Redesigning a nanobody against a phosphotransferase IIB subunit

The starting design was a 125-residue nanobody that sat across helices and adjoining loops of the lactose/cellobiose-specific IIB subunit of a Bacillota phosphotransferase system. All structures and outcomes here were computed, by comparing predicted interfaces, and none was measured.

Target: MKILIVCNAGMSTGIMQIKLQKCIESDGQKASVEAIPLTEIEQNLEGTDIILLGPQVRFAEDEIKRMTKNSIPVFSIDIQDFGLMRAENVWQQIKKELSKK

Starting design: QLQLQESGPGLVKPSETLSLTCTVSGGSVSSKGQAWGWIRQPPGKGLEWIGHIDDRRDTFYNPSLENRVTISVDTSKNQFSLKLSSVTAADTAVYYCARSAAEIIRGRLHLLYYRGQGTLVTVSS

Here is the predicted structure of the unmutated complex.
Amino acid sequence: MKILIVCNAGMSTGIMQIKLQKCIESDGQKASVEAIPLTEIEQNLEGTDIILLGPQVRFAEDEIKRMTKNSIPVFSIDIQDFGLMRAENVWQQIKKELSKK
Amino acid sequence: QLQLQESGPGLVKPSETLSLTCTVSGGSVSSKGQAWGWIRQPPGKGLEWIGHIDDRRDTFYNPSLENRVTISVDTSKNQFSLKLSSVTAADTAVYYCARSAAEIIRGRLHLLYYRGQGTLVTVSS
Repeated sequence: MKILIVCNAGMSTGIMQIKLQKCIESDGQKASVEAIPLTEIEQNLEGTDIILLGPQVRFAEDEIKRMTKNSIPVFSIDIQDFGLMRAENVWQQIKKELSKK
Repeated sequence: QLQLQESGPGLVKPSETLSLTCTVSGGSVSSKGQAWGWIRQPPGKGLEWIGHIDDRRDTFYNPSLENRVTISVDTSKNQFSLKLSSVTAADTAVYYCARSAAEIIRGRLHLLYYRGQGTLVTVSS
């Protein structure tokens, strides 16, 4: 599966990206986790299964849902989970969102 | 047309609380899909994002500020505020209030960013 983490420009989400990738692999799943700035989202939509928003870009959630015509699940990462790098909580939310098909 | 105006003391003593207000005109702090925030530029350094409050009234802060930050909204005055507690000389900076919004233009997502003129706050004895 392909997961996009959307953040604002210049902020590092590399630690969350790496931890989430490891968490998913530990759960026996294969995924590509990519961190991109908000302005690059449309170039990265092909093959994307879910979009995660960093807390700082949550204000754009409705516009992102409109851009994808609600075809891709979108959720904003909980602020505490992002700040404390709680990748397992993020992975559980991903599984929940994907099960709602 | 949207205008943002910072107000507050230009001088704050160490260990006290820095308090600033941003008055919004030509727009509403209650507008959906917008975030209202604060950035600062210490002397000789780049811009540092402090935090923002979004249209659902949740707050998001730069982790480096160690929860010393509170951002709040007063809808009756169409204002939002910054409080930064326990200041030191390192908190001396030009402080800007800002509005962030996203818009789809020709199928592309654009970040629309509007910033006030800024106000210098000096932390000194």

With each chain numbered sequentially, the binder's Ala35, Ser100 and Leu111 surrounded target Phe59. In CDR2, Asp54 and Asp58 formed salt bridges with target Arg58, while the binder's Phe60 lay against target Pro55, Arg58 and Ile79. In CDR3, Leu109 nestled among target Leu38, Ile41 and Ile64. Further salt bridges joined binder Lys32 to target Asp62 and binder Arg108 to target Glu42.

Step 1 put p.Ala35Leu + p.Asp58Tyr + p.Ala101Ser on the binder: predicted binding went down against the running best, the starting design. The variant could not be placed reliably. Tyrosine removed a charge that had paired with target Arg58, and leucine may have crowded target Phe59, but neither effect was isolated.

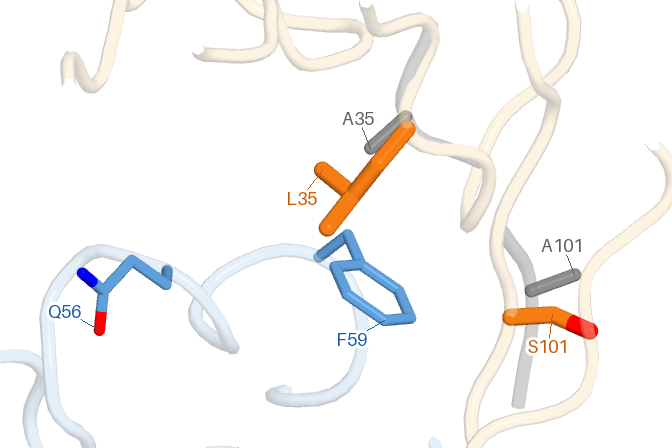
Changes p.Ala35Leu + p.Ala101Ser overlaid on the earlier pose, with old side chains gray, new ones orange, and target Gln56 and Phe59 blue. Each close-up shows one of several predicted models, with close polar atoms joined by dashes; the text goes by what most predictions agree on, which may be fewer bonds.

After p.Ser31Glu + p.Arg56Glu in step 2, the binder was predicted to hold the target more loosely than the running best did. Its Ser31 had lacked a steady contact, while Arg56 had bridged to target Glu61. Added acids might have been repelled by target Glu61 and Asp62, though no dependable pose emerged to show it.

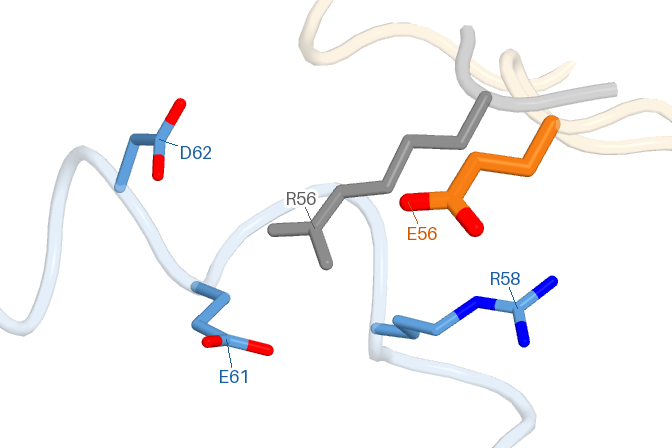
Change p.Arg56Glu with target Arg58, Glu61 and Asp62.

Modelled binding after p.Gly33Ile + p.Arg56Lys in step 3 deteriorated, and the binder's placement became uncertain. Its Gly33 had grazed target Phe59, where a branched side chain might not fit. Lysine kept the positive charge but offered different hydrogen-bonding geometry, so either change could have contributed.

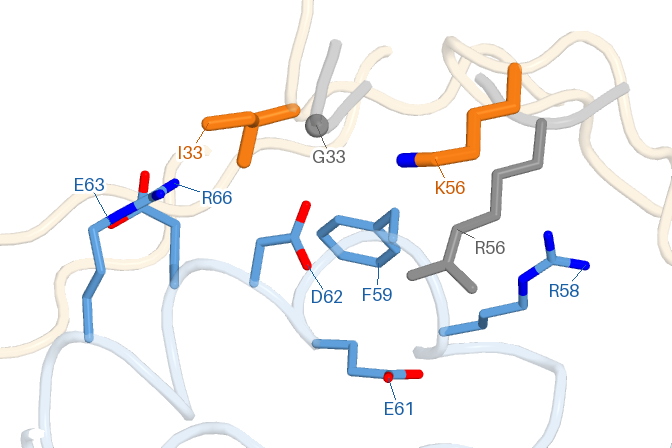
Changes p.Gly33Ile + p.Arg56Lys with target residues including Arg58, Phe59 and Glu61.

Step 4 made p.Asp54Glu + p.Arg108Asn + p.Leu109His: computed binding fell below the running best, with no trustworthy pose. Together these lengthened an acid paired with target Arg58, removed the charge facing target Glu42, and put a polar ring where leucine had met a hydrophobic patch. Each was a plausible cost.

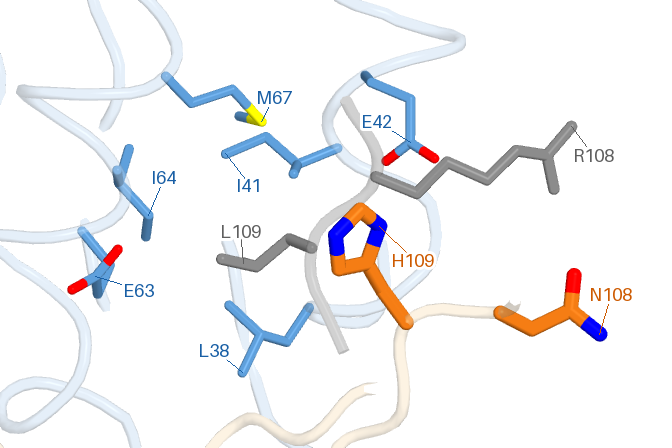
Changes p.Arg108Asn + p.Leu109His overlaid on the earlier pose, with target Leu38, Ile41, Glu42 and Ile64.

After p.Leu109Ile in step 5, the binder was expected to hold on about as tightly as the running best. Isoleucine kept the contact with target Leu38 and traded Ile41 and Ile64 for Met67. The patch apparently tolerated another hydrophobic shape of equal size, but the change was not kept.

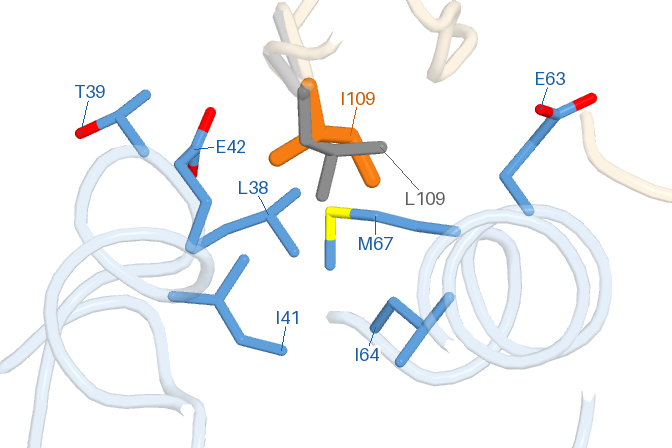
Change p.Leu109Ile with target residues including Leu38, Ile41, Ile64 and Met67.

Predicted binding after p.Phe60Gly + p.Gly107Ala + p.Arg108Asn in step 6 worsened. Glycine removed the ring that had covered target Pro55 and Ile79, and asparagine could not form a salt bridge with target Glu42, which binder Gly107 had only brushed. With the docking unresolved, these losses were only likely explanations.

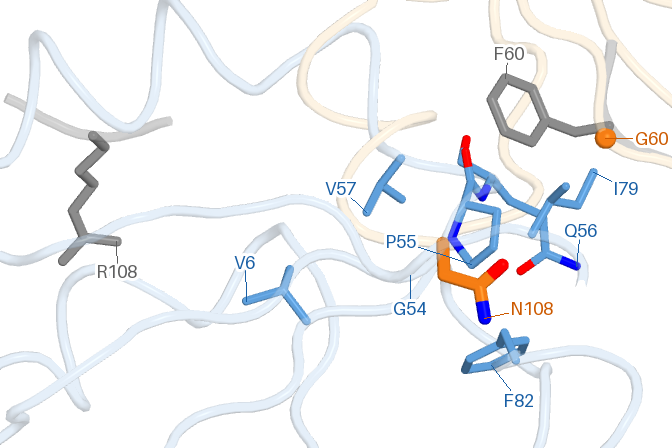
Changes p.Phe60Gly + p.Arg108Asn overlaid on the earlier pose, with target Pro55, Gln56 and Ile79.

Step 7 introduced p.Gly33Asp + p.Ser100Asp + p.Leu109Val: modelled binding dropped against the running best, and no arrangement was convincing. Both acids replaced residues beside target Phe59, where burying charge would probably be costly. Valine may also have been too short for the hydrophobic patch.

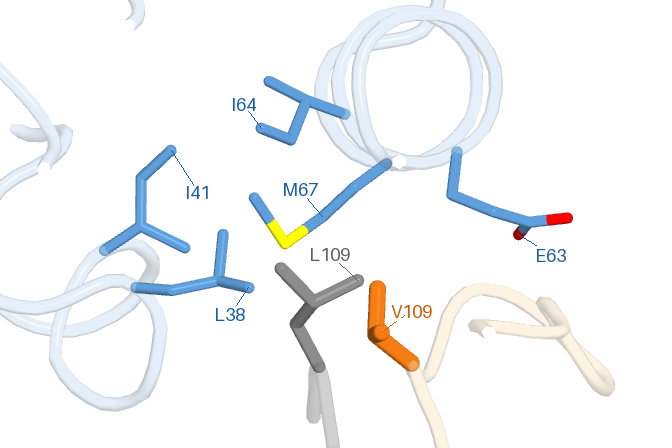
Change p.Leu109Val overlaid on the earlier pose, with target Leu38, Ile41 and Ile64.

After p.Arg56Asn + p.Phe60Lys + p.Leu109Asp in step 8, the predicted hold was looser than that of the running best, and the pose was doubtful. Charges replaced the nonpolar side chains facing target Ile79 and Leu38, and target Glu61 lost its partner. Several anchors may have weakened at once.

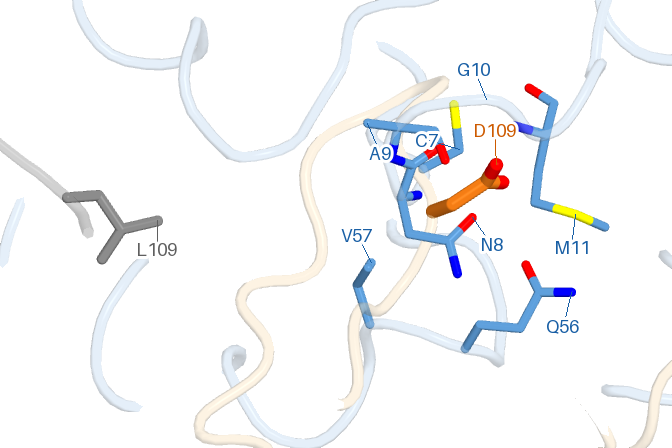
Change p.Leu109Asp overlaid on the earlier pose, with target Cys7 through Met11, Gln56 and Val57.

Computed binding after p.Phe60Glu + p.Ala101Leu in step 9 declined, leaving the starting design as the running best. Glutamate seemed a poor match for target Pro55 and Ile79, while leucine added bulk where alanine had skimmed target Phe59. There was no reliable structure to check either idea.

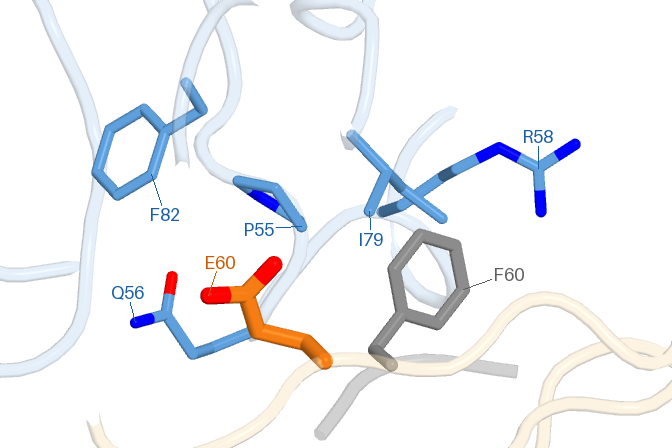
Change p.Phe60Glu with target residues including Pro55, Arg58 and Ile79.

Step 10 put p.Ser100Ile + p.Glu103Arg into CDR3: predicted binding rose above the running best, and both were carried forward. Like serine, isoleucine rested against target Phe59, but it offered the ring more nonpolar surface. Arginine lightly touched target Glu63, where glutamate had made no steady contact. Binder Ile104 also settled against that Glu63 and gained a backbone hydrogen bond to it, while binder His52 lost its packing with target Gln56. Better hydrophobic fit, better charge matching or both could explain the gain.

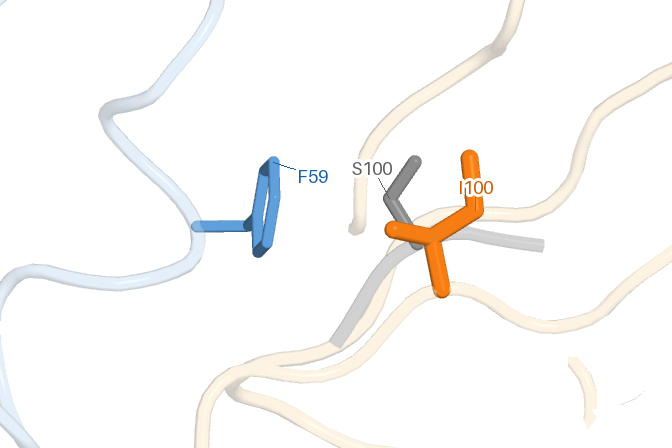
Change p.Ser100Ile with target Phe59.

After p.Ile104Thr in step 11, the binder was predicted to hold on more tightly than the running best, and the change was kept. Threonine preserved the backbone hydrogen bond to target Glu63 and the contact with target Met67. It gave up packing against target Glu63 and Arg66 but added a hydrogen bond to that glutamate. A hydroxyl for the acid and a methyl for the methionine probably suited this mixed surface.

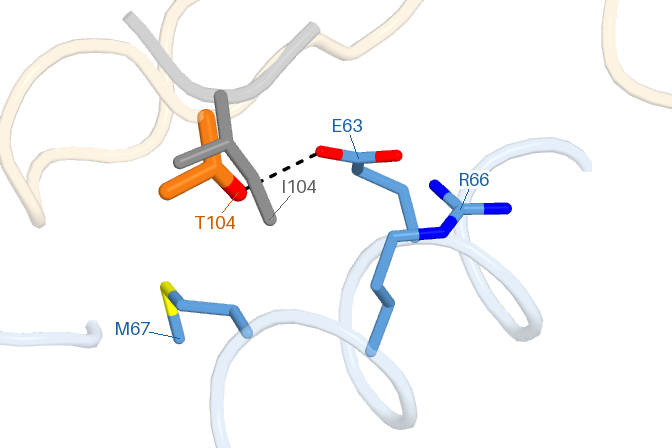
Change p.Ile104Thr with target Glu63, Arg66 and Met67.

Modelled binding after p.Arg56Glu in step 12 remained comparable, so arginine stayed. Both side chains leaned on target Arg58, and glutamate relieved the like-charge pairing without forming a salt bridge. The loss in step 2 may therefore have depended on p.Ser31Glu or on the earlier design, in which binder Arg56 still bridged to target Glu61.

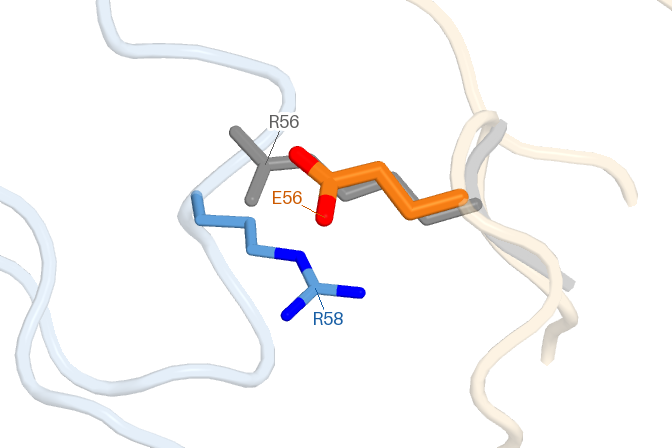
Change p.Arg56Glu with target Arg58.

Step 13 made p.His52Tyr + p.Arg103His: computed binding was flat against the running best, and neither was adopted. Tyrosine kept the hydrogen bond to the backbone of target Gln56, and histidine brushed target Glu63 as arginine had. Binder Lys32 regained its bridge to target Asp62 while binder Leu109 slipped off target Ile64, perhaps an even trade.

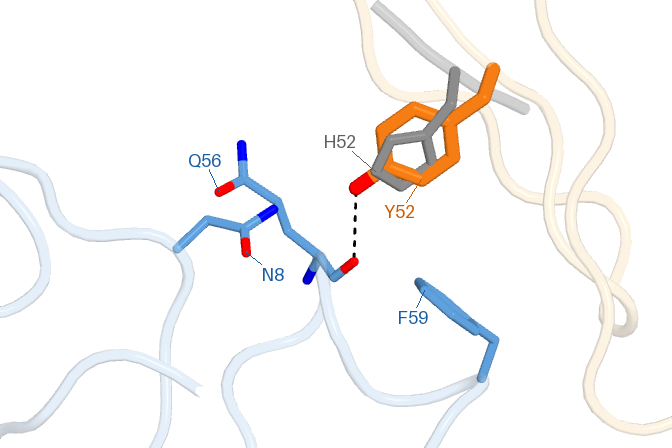
Change p.His52Tyr with target Asn8, Gln56 and Phe59.

After p.Gln34Tyr + p.Asp55Ser in step 14, the binder was expected to grip more tightly than the running best, which it replaced. Tyrosine, like glutamine, only grazed target Phe59, and binder position 55 had no steady partner before or after. Binder Leu109 lost touch with target Ile64. The contacts did not explain this gain.

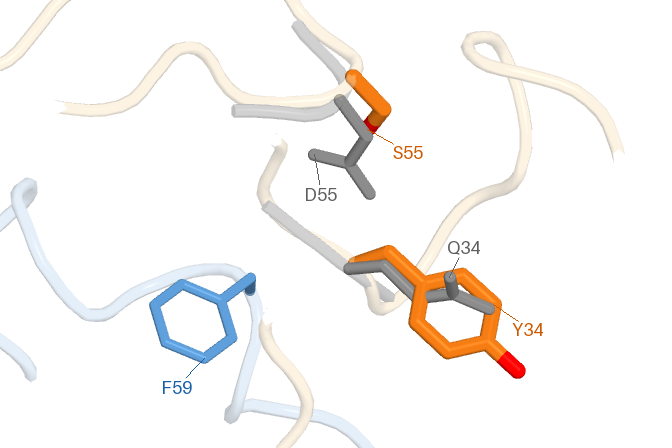
Changes p.Gln34Tyr + p.Asp55Ser with target Phe59.

Predicted binding after p.Asp58Ile + p.Ala102Trp in step 15 deteriorated sharply, leaving no credible pose, and both were dropped. Binder Asp58 had bridged to target Arg58 and touched target Ile79, and isoleucine could not replace its charge. Binder Ala102 had fitted against target Ala60 and Glu63, a helix face probably too close for tryptophan. The two costs could not be separated.

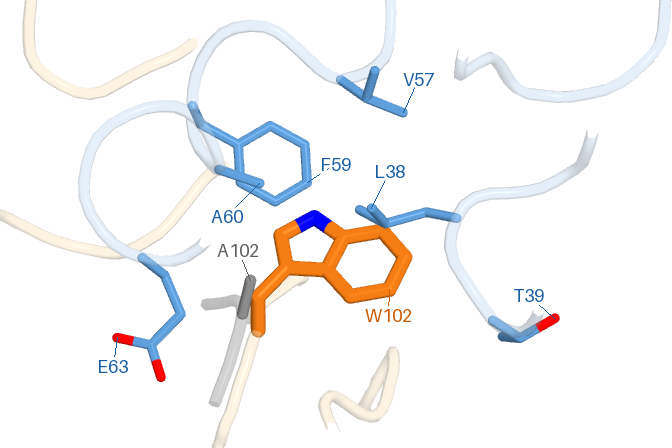
Change p.Ala102Trp with target residues including Phe59, Ala60 and Glu63.

Step 16 introduced p.Asp54Tyr + p.Arg56Tyr + p.Gly107His: modelled binding went down, and the running best stood. Binder Tyr54 lay against target Arg58 and Phe59 but lacked the old salt bridge. The binder's Tyr56 made no steady contact, its Asp58 lost packing with target Arg58, and its His107 just reached target Glu42. Binder Leu109 recovered target Ile64, but the weakened network around target Arg58 plausibly mattered more.

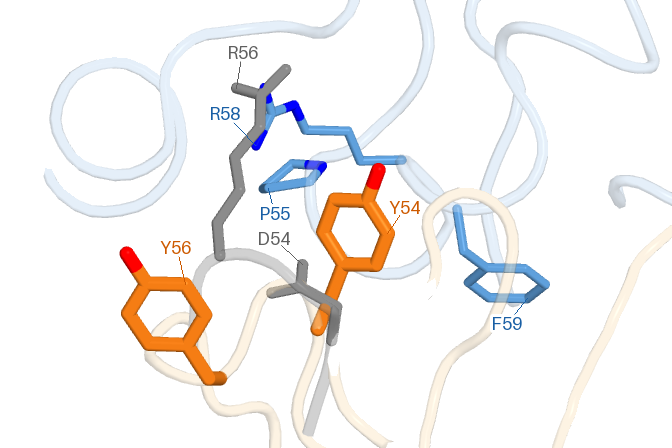
Changes p.Asp54Tyr + p.Arg56Tyr with target Pro55, Arg58 and Phe59.

Computed binding after p.Arg57Glu + p.Thr59Ala + p.His110Glu in step 17 improved, and all three were carried forward. None of these positions steadily touched the target before or after, so the contacts offered no explanation. A more negative binder or altered loop preferences were possibilities.

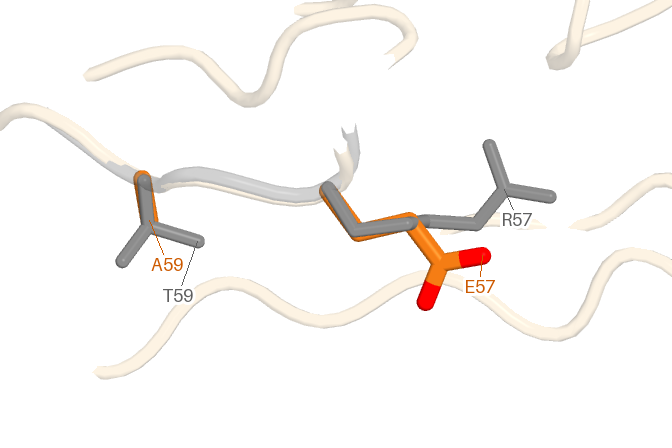
Changes p.Arg57Glu + p.Thr59Ala, with no target residue near enough to draw.

After p.Ile100Tyr in step 18, the binder was predicted to hold on more loosely than the running best, so isoleucine stayed. Tyrosine still met target Phe59, but binder Leu111 lost contact with target Leu38. The larger ring may have disturbed an already snug cluster.

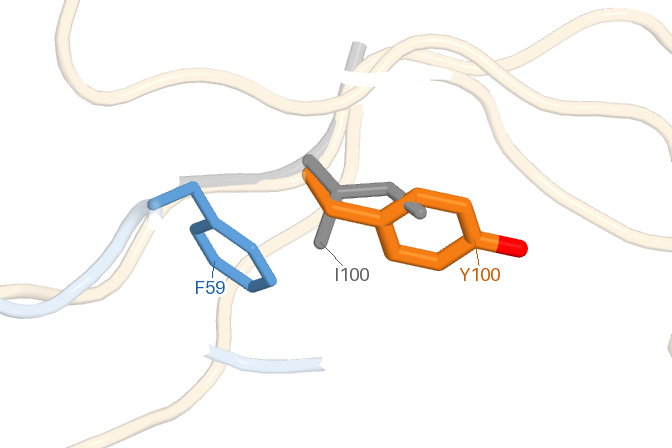
Change p.Ile100Tyr with target Phe59.

The best design overall came from step 17 and carried p.Gln34Tyr + p.Asp55Ser + p.Arg57Glu + p.Thr59Ala + p.Ser100Ile + p.Glu103Arg + p.Ile104Thr + p.His110Glu. Its predicted binding was far better than the starting design's, and its interface was modelled with confidence.

Final design: QLQLQESGPGLVKPSETLSLTCTVSGGSVSSKGYAWGWIRQPPGKGLEWIGHIDSREDAFYNPSLENRVTISVDTSKNQFSLKLSSVTAADTAVYYCARIAARTIRGRLELLYYRGQGTLVTVSS

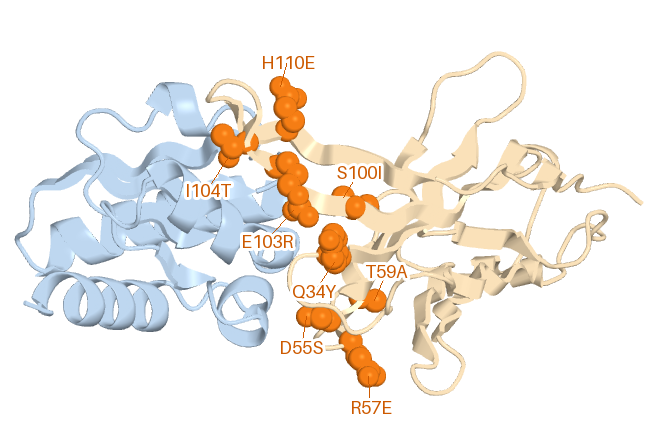
The final complex, with the target pale blue, the binder pale orange and side chains that differ from the start as orange spheres.

The predictions favored a binder that enclosed target Phe59 with modest nonpolar side chains, namely Ala35, Ile100 and Leu111. Leucine or isoleucine at binder position 109 suited the patch around target Leu38, and binder Phe60 covered target Pro55 and Ile79. Among polar contacts, they favored binder Asp54 and Asp58 facing target Arg58, binder Lys32 facing target Asp62, and binder Arg108 facing target Glu42. Binder Thr104, hydrogen bonded to target Glu63, was the only gain traced to a single change.

The predictions argued against tyrosine at binder position 100. Less certainly, because those changes came in groups, they also argued against adding bulk at binder positions 33, 35 and 102, putting charged or polar side chains at 60 and 109, and removing the acids that held target Arg58.